# Mutations in an antibody Fv against a Cyanovirin-N homolog

The binder covers a surface made mostly of loops on the Cyanovirin-N homolog from *Tuber borchii*, where hydrophobic side chains lie among polar and charged ones. All structures, and all judgments of whether a mutation helps binding, are computed rather than measured.

Target: MSYADSSRNAVLTNGGRTLRAECRNADGNWVTSELDLDTCIGNPNGFLGWGMQNFSHSSEDIKLEEGGRKLTCRPKTVDGGFRERQGIDLNRIQNVNGRLVFQ

Starting Fv: VH: EVQLVQSGAEVKKPGASVKVSCKASGYTITKYAHHWVRQAPGQGLEWIGGIILGFGLIFYRRKFQGRVTMTADTSTSTVYMELSSLRSEDTAVYYCARGRKSPYDFAYWGQGTLVTVSS VL: DVQVTQSPSSLSASVGDRVTITCRSSESLVTYDGHNLLSWYLHKPGKAPQLLIYEGSNRASGVPDRFSGSGSGTDFTLTISSLQPEDFATYYCQQLFFGPFTFGQGTKVEIK

Co-folded model of the target and the binder:
Amino acid sequence: MSYADSSRNAVLTNGGRTLRAECRNADGNWVTSELDLDTCIGNPNGFLGWGMQNFSHSSEDIKLEEGGRKLTCRPKTVDGGFRERQGIDLNRIQNVNGRLVFQ
Amino acid sequence: EVQLVQSGAEVKKPGASVKVSCKASGYTITKYAHHWVRQAPGQGLEWIGGIILGFGLIFYRRKFQGRVTMTADTSTSTVYMELSSLRSEDTAVYYCARGRKSPYDFAYWGQGTLVTVSS
Amino acid sequence: DVQVTQSPSSLSASVGDRVTITCRSSESLVTYDGHNLLSWYLHKPGKAPQLLIYEGSNRASGVPDRFSGSGSGTDFTLTISSLQPEDFATYYCQQLFFGPFTFGQGTKVEIK
């Protein structure tokens, strides 16, 4: 399950750190919601991972792909340089009554 | 020759704090992730948290958040873990470990520091 | 938190035996570009843990050929092809894809 199953017009804002989408709430209305992905995604050393922080501080060229279902970027390694494009499936982000939530 | 040398054993009372040091040699500490792992008597290994100085990233296991602080001093090539509000269940051997460049597995370990919390 | 569960919790074996330990993750540990972020460690009382296998199948430097790792995604296996006297220890798997970086509960390998 993904927020994308019940949301539309997903974009990244704030240089790629913020996910913004119109999420369908329990009443059937579309509500704009944002989630700061730096609260739930990190780059520990050239890989994107859940349950960590601040991936955007060490990543370039941050994009949404596959209709908002994947986040991709070029993450930096601690010894310098950037890895080839990496991604993470946004299947840990849910639409809970019109609100984007990391679960 | 990568080495991690930890401070000596500590005996603490409940409610106190402990700060364990991990002096690194053979590399530049800002280039690697450093982690803290503990093993209580009769238990398995438990990850506490990690620090990546080059990214300014510090991350703790939730159960320790609010009680643990990880810091480093680049001038002495030393990383630290401080655990406050100690309880008897915090009695354990505490290890520092260094990740590889990429990926971040725990390739190098300190010798361990026994922390005993007793009334 | 992502759970990793080892099987068996303990086993008895003789020198020369083939030993197989499994690790199952509650979530897939494969990255976007196909890396399995799972490691195996050997741990003896009074000593620091020793990395044996990284990224599911790669032997760490200095680790004998008798140790091998296999598996992908959620299911991983450590194999010791011919158990030696120094291999009696507790073995841990660890996932490194999801914070917190959880260890399995351990598998104690004892002399029969």

Numbering runs sequentially along each chain. Binder residues are labelled heavy-chain or light-chain, and each mutant is compared with the parent, the best design so far.

## Heavy-chain Phe55 to Leu and Ser102 to Gly

This double mutant matches the parent in silico. In CDR-H2, the phenylalanine rests against target Asn43, Ser58, Thr77 and Val78, whereas leucine meets Asn45 and Val78. The CDR-H3 serine only grazes the target, so glycine probably sacrifices little. Neither mutation is kept.

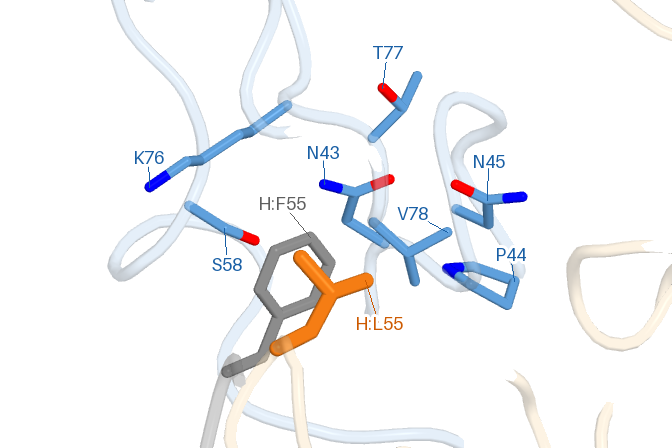
Heavy-chain Phe55 to Leu (old side chain gray, new orange), with target Asn43, Asn45, Ser58, Thr77 and Val78 in blue. These views use one predicted model apiece and draw its polar contacts as dashes; the text goes by what most predictions agree on, which may be fewer bonds.

## Heavy-chain Leu57 to Asp, Ser102 to Tyr and Pro103 to Ser

Together these mutations outperform the parent in silico and are carried forward. The tyrosine lies against target Thr77 and Asp79, hydrogen-bonding to Asp79 and, through its backbone, to Arg83. Aspartate gives up leucine's packing on target Pro44 and Gln53, while the new serine, like the proline, makes little contact. Tyrosine is a plausible source of the gain, but its effect is not isolated.

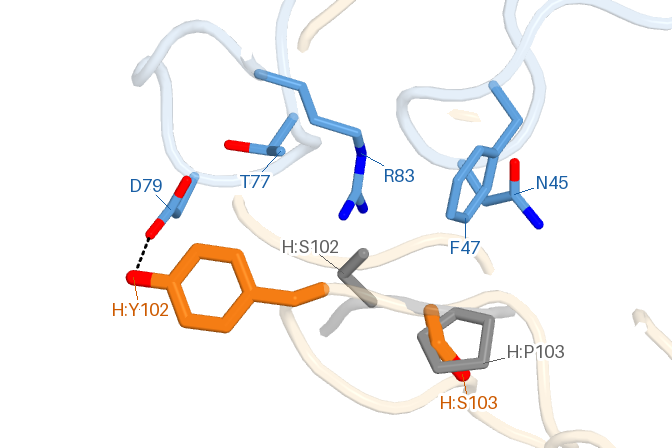
Heavy-chain Ser102 to Tyr and Pro103 to Ser, with target Asn45, Thr77, Asp79 and Arg83.

## Heavy-chain Ala33 to Asn

Asparagine at this CDR-H1 position outperforms alanine in silico and is retained. Alanine skims target Val78, and asparagine also brushes Pro44 and Asn45. Heavy-chain Ser103 gains a backbone hydrogen bond to target Asn45, so the benefit may be indirect.

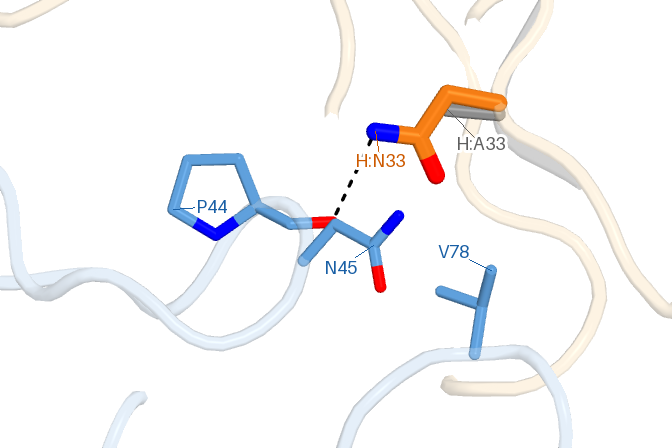
Heavy-chain Ala33 to Asn, with target Pro44, Asn45 and Val78.

## Heavy-chain Asn33 to Trp with light-chain Tyr32 to His and His35 to Met

The triple mutant underperforms severely in silico and is dropped. In the parent's CDR-L1, the tyrosine covers target Lys70, Thr72, Gln86 and Gly87, and the histidine meets Phe47. The mutant cannot be placed reliably on the target, so contacts cannot identify the cause.

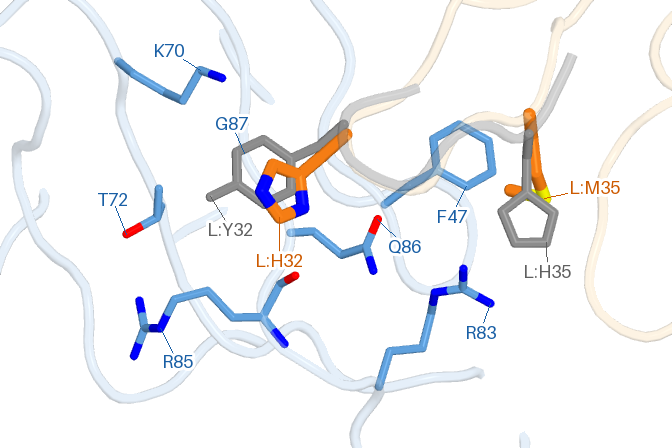
Light-chain Tyr32 to His and His35 to Met, with target Phe47, Lys70, Gln86 and Gly87.

## Light-chain Phe98 to Ile

In silico, isoleucine is about level with phenylalanine, and the parent stands. Both side chains reach from CDR-L3 to target Trp50, and isoleucine also touches Arg92. Hydrophobic bulk seems sufficient here without an aromatic ring.

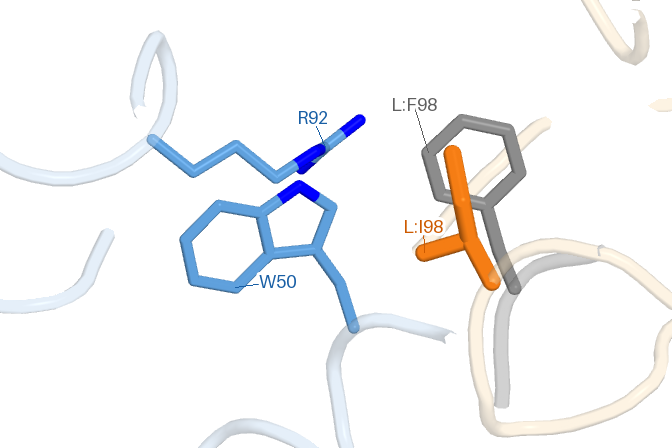
Light-chain Phe98 to Ile, with target Trp50 and Arg92.

## Light-chain Tyr32 to Trp, His35 to Arg and Phe101 to Trp

This combination underperforms in silico and is not kept. Arginine loses histidine's packing on target Phe47 and sits near Arg83, where like charges may repel. The CDR-L1 tryptophan trades target Lys70 and Thr72 for Arg85, and the CDR-L3 tryptophan adds Pro44 to Met52. Backbone hydrogen bonds from CDR-H3 to target Asn45 and Arg83 also disappear.

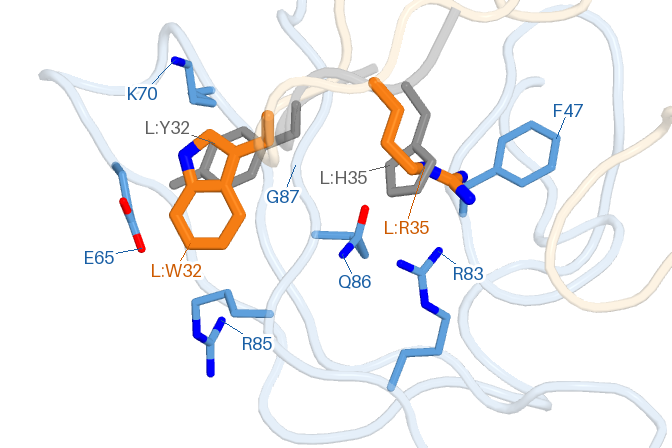
Light-chain Tyr32 to Trp and His35 to Arg, with target Phe47, Arg83, Arg85 and Gln86.

## Heavy-chain Tyr102 to Asn and Tyr104 to Arg

With both CDR-H3 tyrosines replaced, the mutant underperforms in silico and is set aside. Asparagine hydrogen-bonds to target Asp79 and keeps the backbone bond to Arg83. Arginine stays on target Pro44 and Phe47 and bonds to the Phe47 and Leu48 backbone, but no longer packs against Asn45. Heavy-chain Lys101 also loses its bond to target Asn45, and the new polar contacts apparently fail to compensate.

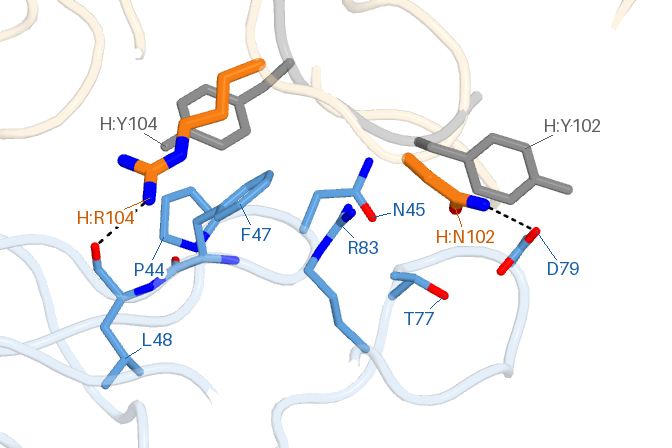
Heavy-chain Tyr102 to Asn and Tyr104 to Arg, with target Pro44, Phe47, Leu48 and Asp79.

## Heavy-chain Arg100 to Lys

Lysine underperforms arginine in silico, so arginine stays. Both are positively charged and only brush target Asn45. However, heavy-chain Ser103 and Tyr104 lose contacts with that residue, suggesting that arginine helps to shape CDR-H3.

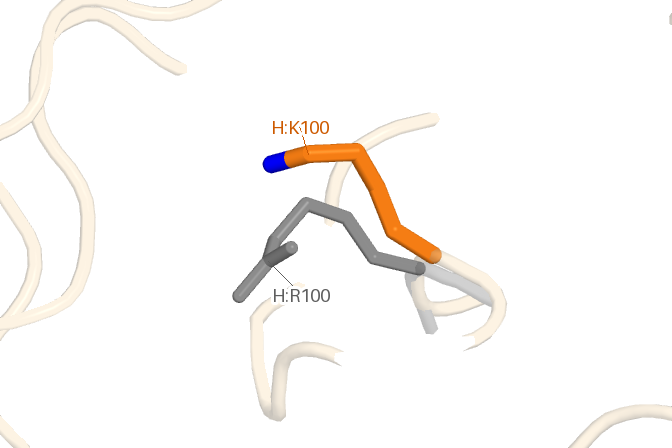
Heavy-chain Arg100 to Lys, with no target residue near enough to draw.

## Light-chain Asp33 to Leu

The leucine mutant outperforms the parent in silico and replaces it. A hydrogen bond to target Gln86 gives way to packing against Glu84, and light-chain Phe97 gains contact with target Ile88. Removing a negative charge near that glutamate may contribute.

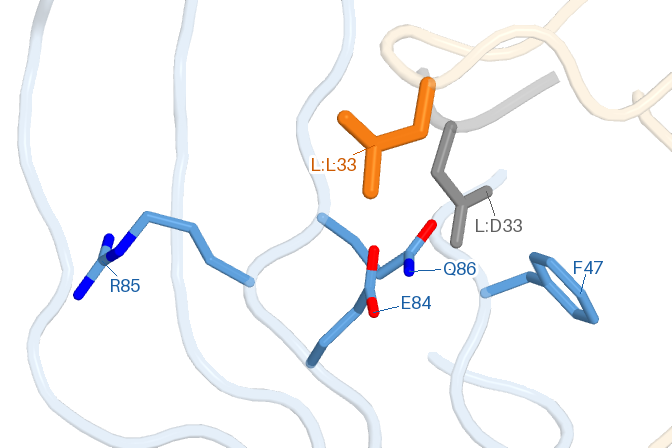
Light-chain Asp33 to Leu, with target Glu84 and Gln86.

## Light-chain Phe101 to Trp

Alone, this tryptophan makes little difference in silico and is not adopted. The larger ring keeps target Met52 and adds Pro44, while light-chain Leu33 loses contact with target Glu84, possibly offsetting the addition.

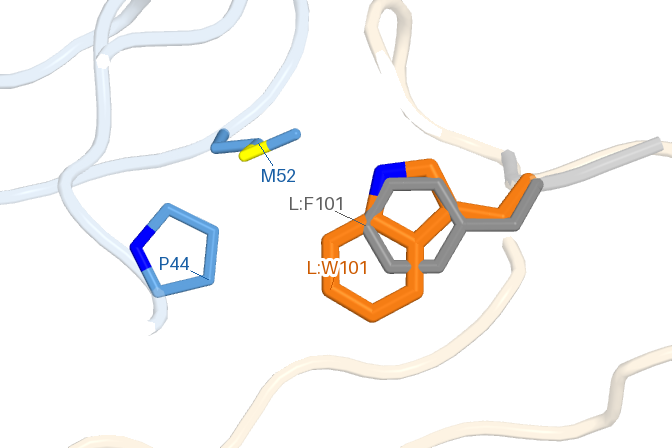
Light-chain Phe101 to Trp, with target Pro44 and Met52.

## Heavy-chain Lys31 to Val

Valine underperforms lysine by a wide margin in silico and is rejected. Both lie against target Asp79, but valine cannot complement its charge. The parent's hydrogen bond from heavy-chain Asn33 to the target Pro44 backbone is lost, as is the salt bridge from light-chain Glu27 to target Arg92. The cost may therefore combine lost attraction with a wider shift.

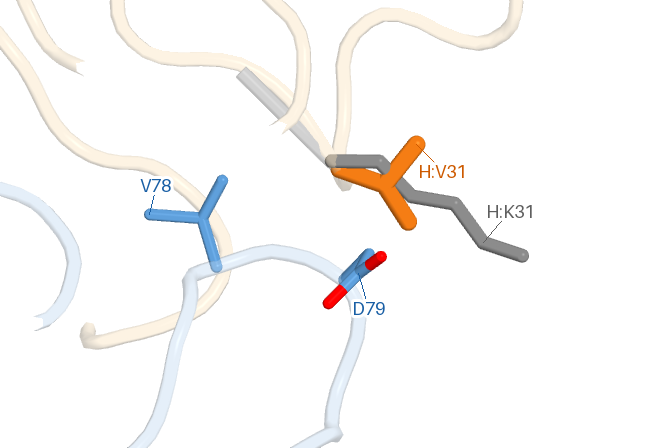
Heavy-chain Lys31 to Val, with target Val78 and Asp79.

## Heavy-chain Asn33 to Phe with light-chain Gly99 to Trp

In silico this pair greatly underperforms the parent, which is retained. In the parent, the asparagine bonds to the target Pro44 backbone, and the CDR-L3 glycine pairs backbone to backbone with target Trp50. That close approach may leave no room for tryptophan, though the mutant yields no dependable complex to confirm it.

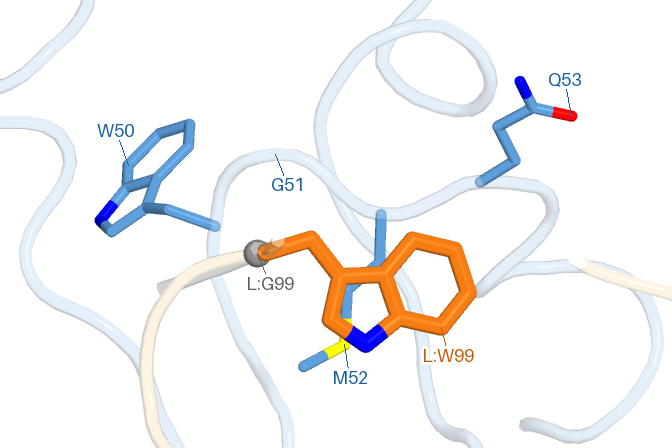
Light-chain Gly99 to Trp, with target Trp50, Gly51, Met52 and Gln53.

## Heavy-chain Tyr104 to Leu with light-chain Tyr32 to Trp

This mutant slightly outperforms the parent in silico, and both mutations are kept. Leucine preserves tyrosine's packing on target Pro44 and Phe47 and adds Asn45, to which heavy-chain Arg100 gains a backbone hydrogen bond. Tryptophan covers target Lys70 and Gly87 as its predecessor does. The two contributions cannot be separated.

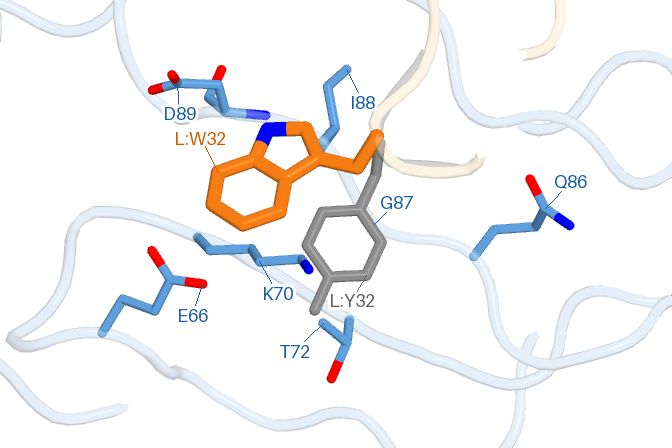
Light-chain Tyr32 to Trp, with target Lys70, Gln86 and Gly87.

## Heavy-chain Asn33 to Phe

By itself, phenylalanine performs on a par with asparagine in silico, and the parent is unchanged. Packing on target Pro44 replaces the hydrogen bond to its backbone. This tolerance points to light-chain Gly99 to Trp as the likelier cause of the earlier pair's large loss, although the parents differ.

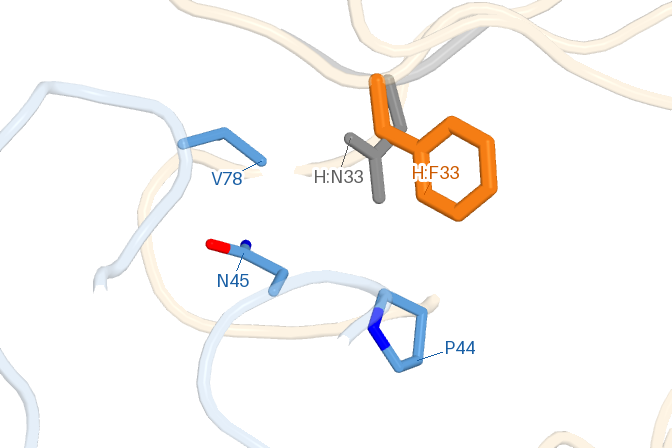
Heavy-chain Asn33 to Phe, with target Pro44, Asn45 and Val78.

## Heavy-chain Asp57 to Tyr

Tyrosine narrowly outperforms aspartate in silico and is carried forward. Aspartate scarcely reaches target Gln53 and Asn54. The longer tyrosine lies against target Gln53 and hydrogen-bonds to both its side chain and its backbone, which probably explains the small gain.

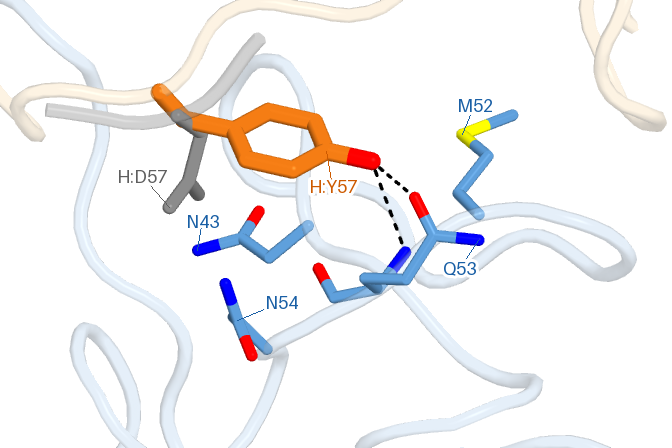
Heavy-chain Asp57 to Tyr, with target Gln53 and Asn54.

## Heavy-chain Gly99 to Gln

The glutamine mutant roughly equals the parent in silico and is not retained. Glycine has no stable target contact, and glutamine only grazes target Asn45. New packing elsewhere on target Trp50 and Met52 may balance the lost bond from heavy-chain Arg100 to target Asn45.

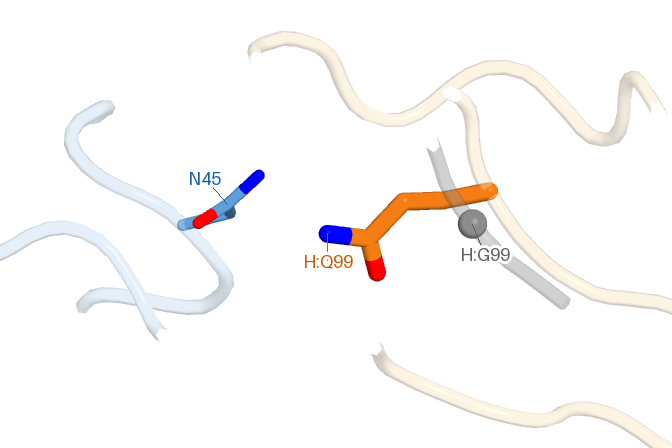
Heavy-chain Gly99 to Gln, with target Asn45.

## The resulting design

The best design carries heavy-chain Ala33 to Asn, Leu57 to Tyr, Ser102 to Tyr, Pro103 to Ser and Tyr104 to Leu, with light-chain Tyr32 to Trp and Asp33 to Leu. It far outperforms the starting Fv in silico, and its interface is predicted with confidence.

Final Fv: VH: EVQLVQSGAEVKKPGASVKVSCKASGYTITKYNHHWVRQAPGQGLEWIGGIILGFGYIFYRRKFQGRVTMTADTSTSTVYMELSSLRSEDTAVYYCARGRKYSLDFAYWGQGTLVTVSS VL: DVQVTQSPSSLSASVGDRVTITCRSSESLVTWLGHNLLSWYLHKPGKAPQLLIYEGSNRASGVPDRFSGSGSGTDFTLTISSLQPEDFATYYCQQLFFGPFTFGQGTKVEIK

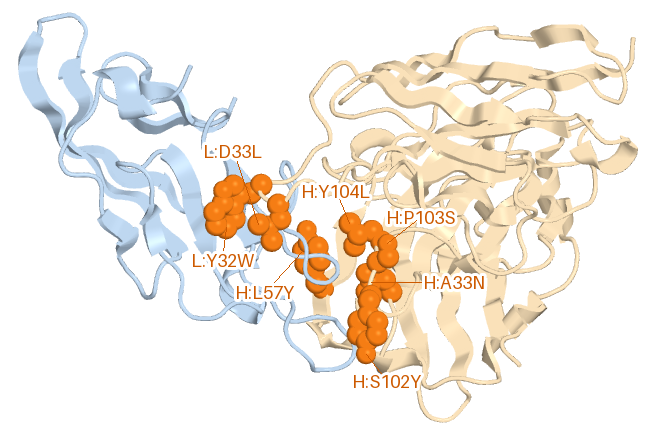
The final complex, with the target pale blue, the binder pale orange and mutated side chains as orange spheres.

## What the predictions favor

The predictions favor a CDR-H3 whose backbone hydrogen-bonds to target Asn45 and Arg83, with heavy-chain Arg100 preserved, Tyr102 beside target Asp79, and a hydrophobic residue at heavy-chain 104 over target Pro44 and Phe47. They also favor lysine at heavy-chain 31 near target Asp79, asparagine or phenylalanine at heavy-chain 33, a hydrophobic side chain at heavy-chain 55 and, slightly, tyrosine at heavy-chain 57 to reach target Gln53.

On the light chain, the preferred pattern is an aromatic ring at 32, leucine over aspartate at 33, hydrophobic residues at 98 and 101 for target Trp50 and Met52, and glycine at 99.

The clearest mutations to avoid are heavy-chain Lys31 to Val and Arg100 to Lys. Bulk at light-chain 99, positive charge at light-chain 35 and polar replacements at heavy-chain 102 and 104 also look unfavorable, though that evidence comes only from combined mutations.